Ranking minibinder variants against RecX

Our target is the regulatory protein RecX from Ralstonia nicotianae, or possibly one domain of it: MALPRQPLSLKARALGYLSRREHSRAELRRKLAPHAESVDEVEALLDWLEGENWLSNTRFAESVVHRRASRYGTARLMQELKTHELGDDALGEVKAQLQASEMARAKAVWERRFGRPPADMAERAKQVRFMVARGFSRAVVSRIIQGADALLDDGDEPV

Our starting design is an 85-residue minibinder: MTRKEMRKRLKELLKEKRYDEFRELLKELIEAIDPEDPSPTIKYEKSQLKHRYYLILKRAEVGGSEADDKDLAEYFEKLVEEEEQ

The site is mainly helical. The binder's third helix runs across target H66, E22 and R59 to a hydrophobic patch made of target L15, L18 and W54. Its fourth helix meets target A12, S19 and R20.

Nothing here comes from the bench: the structures and their effects on binding are all computed. Each variant adds one mutation to the template, meaning the best design so far, and is compared with it.

1. What L to V at position 55 does, basically, is boost predicted binding. The leucine, in the binder's third helix, rests against target L18, S19 and W54. Valine keeps those contacts and adds target L15, while binder H51 settles against target R59. The shorter, branched side chain may simply fit this patch more snugly. This variant becomes the template.

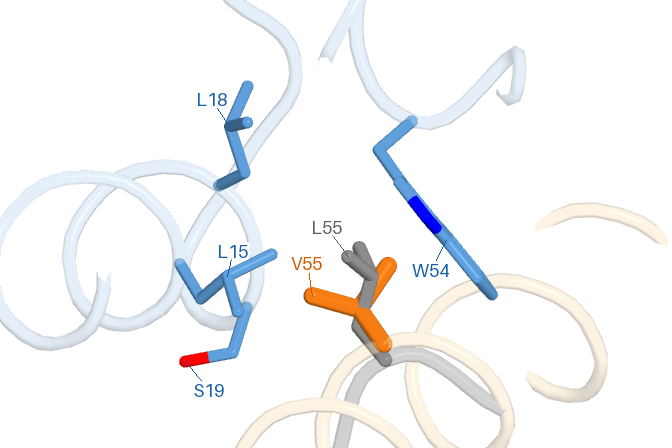
L to V at position 55, with the old side chain in gray, the new one in orange, and target L15, L18, S19 and W54 in blue. Here and below, any dashes link polar atoms that lie close in one sampled model; some don't hold up in repeat predictions, and the text doesn't count them.

2. Predicted affinity after D to L at position 69 stands above that of the template. Neither residue makes a steady target contact from this spot in the fourth helix, so the contacts don't explain the gain. Leucine generally favors helices more than aspartate does, which might help. We carry L69 forward.

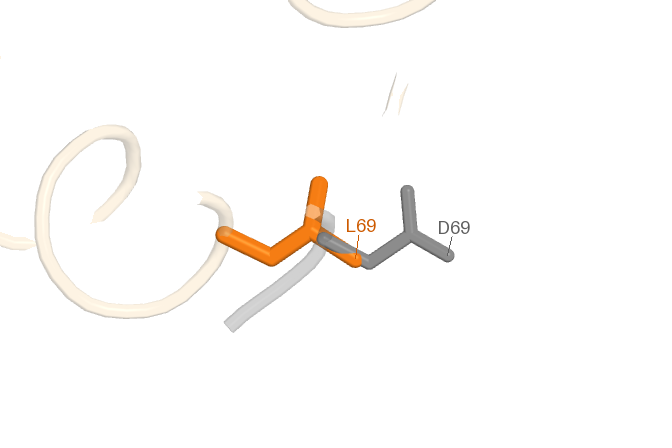
D to L at position 69, with no target residue near enough to draw.

3. For the variant with D to F at position 68, computed affinity relative to the template falls sharply. The aspartate, early in the fourth helix, touches target A12. With phenylalanine, the binder cannot be placed reliably, so we have no new contacts to read. Perhaps there is too little room for a ring. We keep D68.

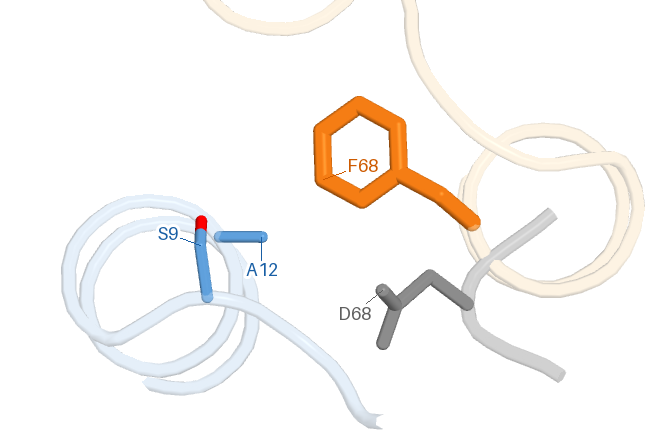
D to F at position 68, beside target S9 and A12.

4. In summary, D to Y at position 71 is a large predicted setback. In this template, the fourth-helix aspartate forms a salt bridge with target R20. Tyrosine gives no dependable complex, plausibly because it removes that charge pair and adds bulk that these surroundings cannot accommodate. The template is unchanged.

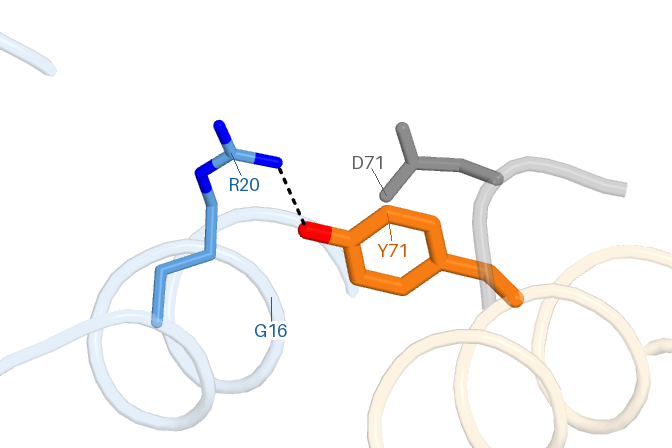
D to Y at position 71, near target G16 and R20.

5. The variant with Y to M at position 75 is predicted to behave as a weaker binder. The tyrosine, further along the fourth helix, lies against target S19 and R20 and hydrogen-bonds to the S19 backbone. Methionine touches target G16 and S19 but cannot supply that bond. Some packing is gained elsewhere, yet binder Y44 and E45 lose hydrogen bonds to target S63 and H66, so the cost may be spread out. Y75 stays.

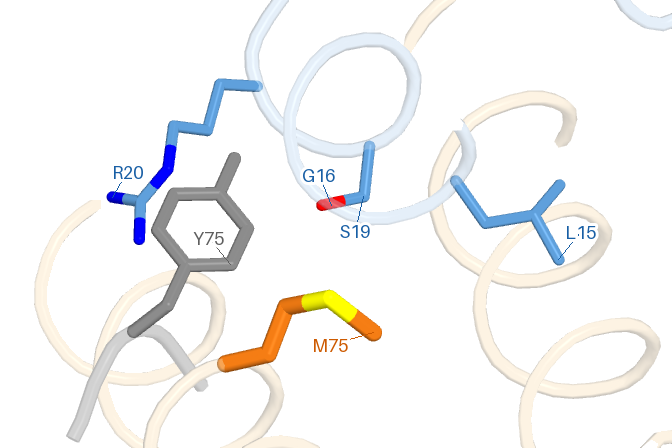
Y to M at position 75, with target L15, G16, S19 and R20.

6. What Y to E at position 75 does is reduce predicted binding. Glutamate makes a salt bridge with target R20 but gives up the tyrosine's contacts with target S19. Binder R52 also loses its hydrogen bond to the target R20 backbone, and binder E45 its bond to target H66. The new charge pair apparently doesn't cover those losses, and we leave it behind.

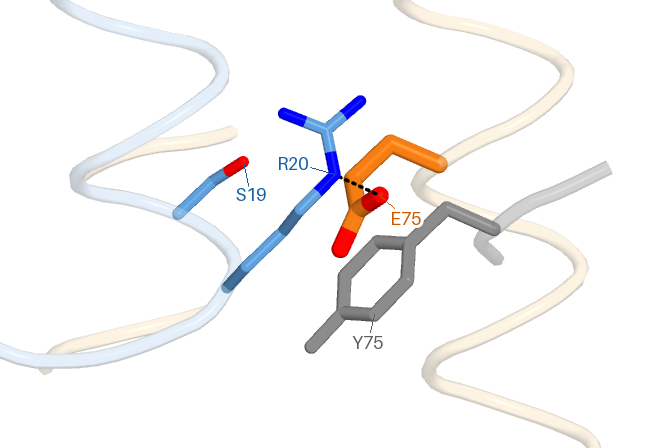
Y to E at position 75, next to target S19 and R20.

7. Modelled affinity after K to W at position 58 stands far below that of the template. This third-helix lysine leans on target L15, W48 and W54, presumably through the hydrocarbon part of its side chain. Tryptophan leaves the binder's placement uncertain. A slender, flexible chain may fit here where a rigid double ring cannot, so K58 remains.

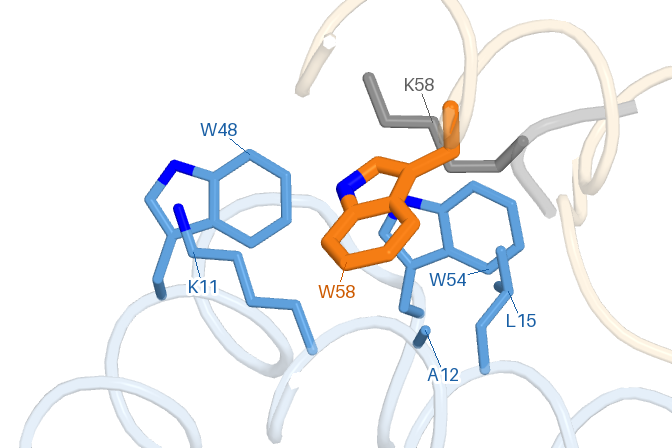
K to W at position 58, among target K11, A12, L15, W48 and W54.

8. With R to E at position 52, expected affinity relative to the template falls steeply. The arginine reaches from the third helix to hydrogen-bond with the backbone of target S19 and R20. Glutamate yields no trustworthy arrangement. A likely reason is that it is shorter and cannot donate hydrogen bonds to backbone carbonyls. We keep R52.

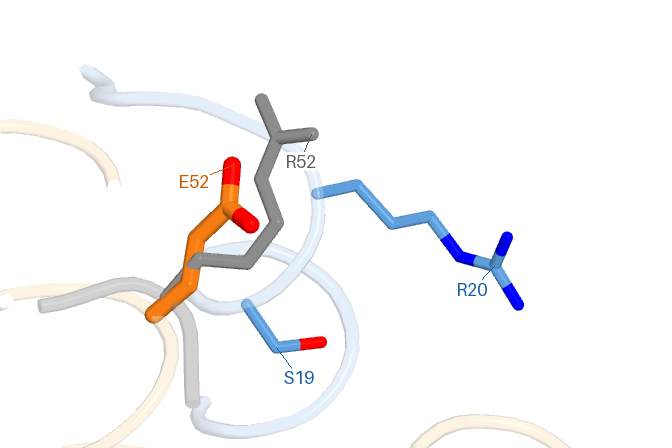
R to E at position 52, with target S19 and R20.

9. The verdict on Y to K at position 75 is a major predicted setback. We remove the ring that contacts target S19 and R20, and no convincing complex emerges. Lysine fares worse than methionine or glutamate, possibly because it also brings a positive charge close to target R20. The template holds.

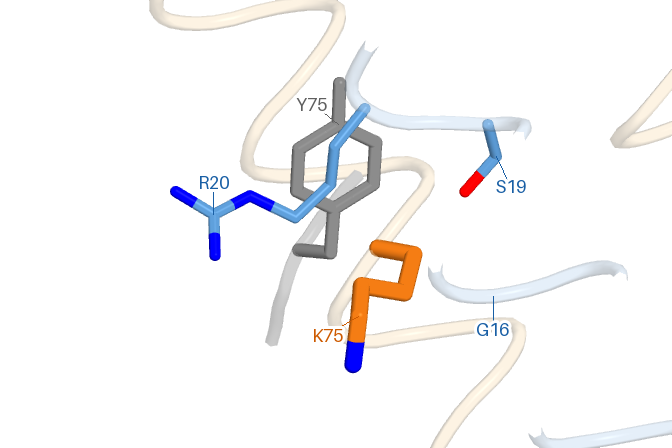
Y to K at position 75, near target G16, S19 and R20.

10. The variant with R to L at position 59 behaves, in prediction, as a slightly improved binder. The binder's arginine, in the third helix, touches target L15 and G16 and hydrogen-bonds to target S19, but sits near the like charge of target R20. Leucine nestles against target A12 and L15. Elsewhere, binder I56 gains contact with target S19, while binder D71 loses its salt bridge to target R20. Relief of repulsion may narrowly outweigh the losses. L59 joins the template.

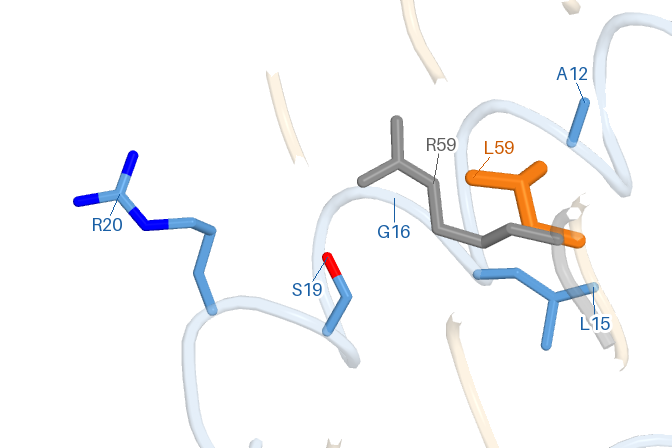
R to L at binder position 59, with target A12, L15, G16, S19 and R20.

11. What R to S at position 52 does, basically, is cut predicted binding severely. Serine retains a hydrogen bond to the target S19 backbone but loses the arginine's backbone bond and packing at target R20. Binder K78 and E82 also let go of that residue, which costs a salt bridge. The contacts gained elsewhere seem a poor exchange for this hold on target R20. R52 stays.

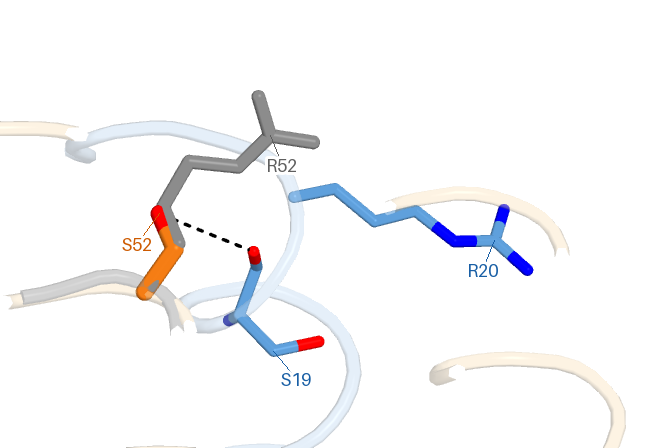
R to S at position 52, beside target S19 and R20.

12. Computed affinity after Y to H at position 44 stands below that of the template. Both rings, early in the third helix, lie against target H66, so the direct contact doesn't explain the drop. Further away, some packing is gained, and the salt bridge from binder E82 to target R20 is lost, which may contribute. We retain Y44.

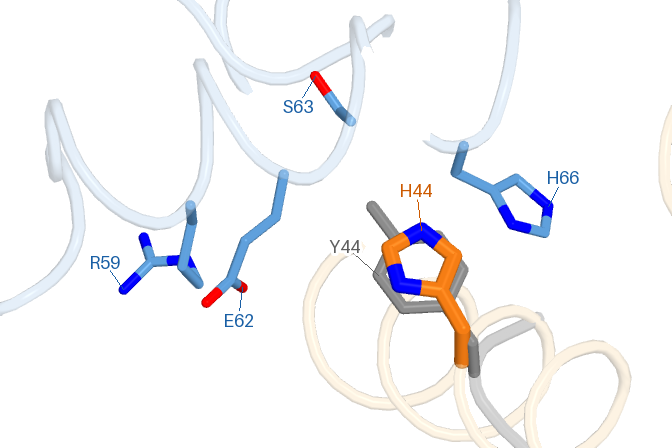
Y to H at position 44, with target R59, E62, S63 and H66.

13. For H to K at position 51, predicted affinity falls far below the template's. This third-helix histidine hydrogen-bonds to target R59. With lysine, no binding geometry can be trusted. A neutral histidine can accept a hydrogen bond from arginine, whereas a charged lysine cannot and would probably repel it. H51 is kept.

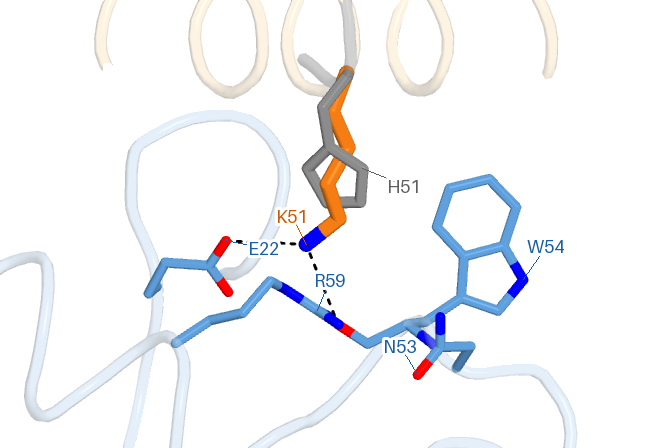
H to K at position 51, among target E22, N53, W54 and R59.

14. In short, D to Y at position 68 is a large computed setback. The aspartate again sits against target A12, and tyrosine leaves us without a reliable complex. Since phenylalanine does the same, we can infer that this position has little tolerance for a bulky ring in place of a small acid. D68 remains.

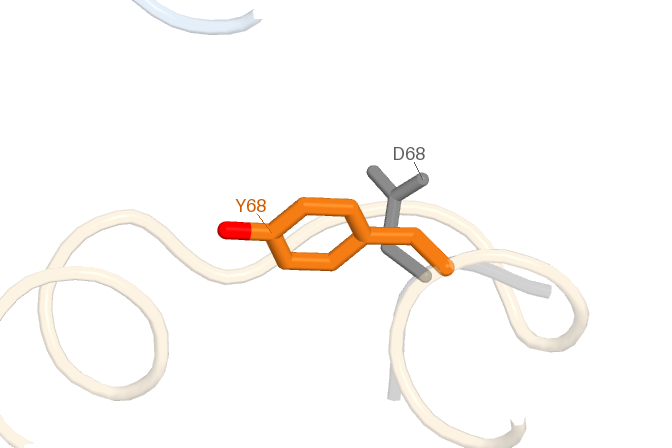
D to Y at position 68, with the old binder overlaid on the new pose and no target residue close enough to draw.

15. The variant with L to W at position 59 is predicted to bind about as well as the template. Tryptophan keeps the leucine's contacts with target A12 and L15 and extends to target G16 and S19. Other contacts are traded: binder V62 gains target L15, for instance, while binder I56 loses target S19. The changes appear to cancel, and we stay with L59.

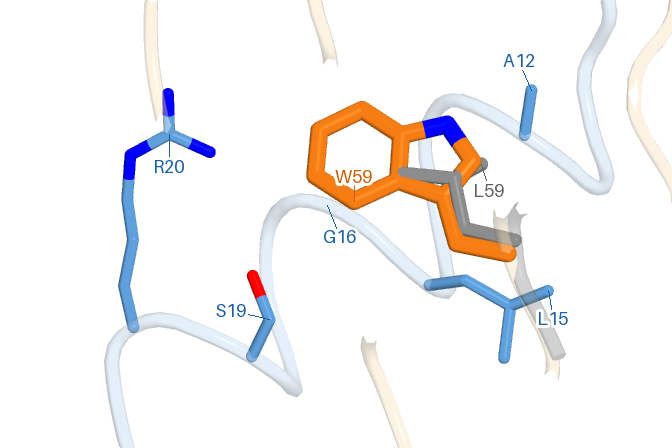
L to W at binder position 59, with target A12, L15, G16, S19 and R20.

16. What Y to A at position 75 does is leave predicted binding about where it was. Tyrosine now rests on target G16 and R20, and alanine only grazes target S19 and R20. Notice that the earlier substitutions here were made while the tyrosine hydrogen-bonded to the target S19 backbone. In the L59 template that bond is absent, so there may be less to lose. The template keeps Y75.

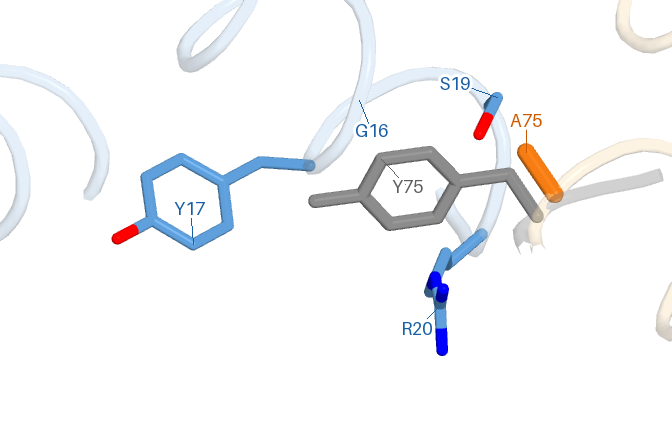
Y to A at position 75, near target G16, Y17, S19 and R20.

17. Expected affinity after R to Y at position 52 stands far below that of the template. The arginine bonds to the backbone of target S19 and R20 and lies along the latter, while the tyrosine variant cannot be positioned with confidence. Taken with glutamate and serine, this suggests a need for arginine's combination of reach and hydrogen-bond donors. R52 is retained.

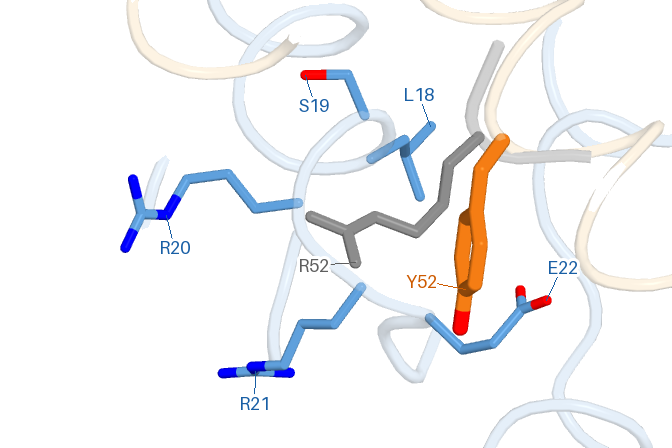
R to Y at position 52, with target L18, S19, R20, R21 and E22.

18. For D to Y at position 71, now on the L59 template, predicted affinity rises slightly. Here the aspartate has no steady target contact. Tyrosine fits against target L8, A12, R13 and G16 and hydrogen-bonds to the R13 backbone. Binder A67 also meets target L8, and binder D68 bonds to target S9. This same mutation fares very badly in variant 4, and the templates differ only at position 59. Leucine there plausibly leaves room for the ring, and no salt bridge has to be sacrificed. We keep Y71.

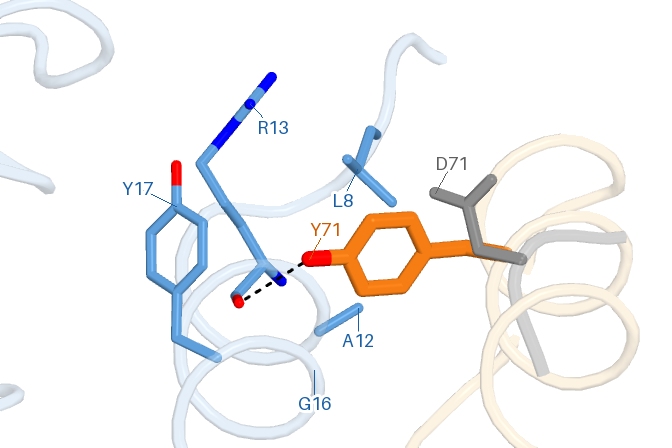
D to Y at position 71, among target L8, A12, R13, G16 and Y17.

The best design overall carries V55, L59, L69 and Y71. It is predicted to bind far better than the start, with a confidently modelled interface. Its sequence is: MTRKEMRKRLKELLKEKRYDEFRELLKELIEAIDPEDPSPTIKYEKSQLKHRYYVILKLAEVGGSEADLKYLAEYFEKLVEEEEQ

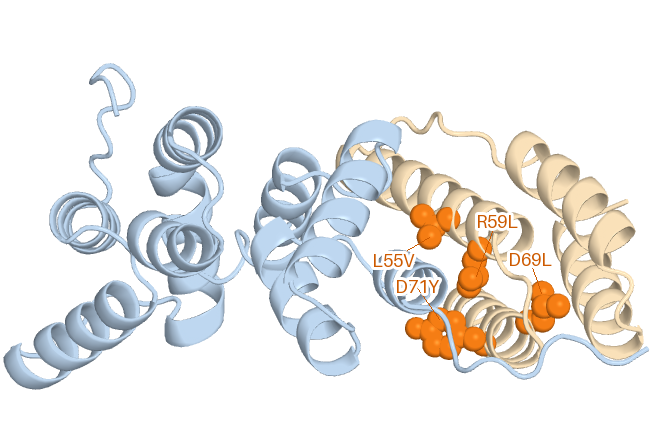
The whole final complex, with the target in pale blue, the binder in pale orange, and the side chains that differ from the start as orange spheres.

So what does this target want from a binder? Around target L15 and W54, the predictions favor close packing by modest side chains: valine at binder position 55, a slender lysine at 58 and, by a small margin over arginine, leucine at 59. They also favor specific polar partners, with binder R52 holding the target backbone around S19 and binder H51 bonding to target R59. Against target H66, tyrosine is preferred to histidine at binder position 44.

On the binder's fourth helix, the predictions favor a small aspartate at 68 and leucine at 69, which touches target L3 in the final complex. Tyrosine at 71 helps a little, but only with leucine already at 59. Tyrosine at 75 beats methionine, glutamate and lysine in the earlier template, although alanine matches it in the later one.

What the predictions advise against is an aromatic ring at binder position 68, tryptophan at 58, replacing the arginine at 52, and lysine at 51 or 75, where it would face the target's own arginines.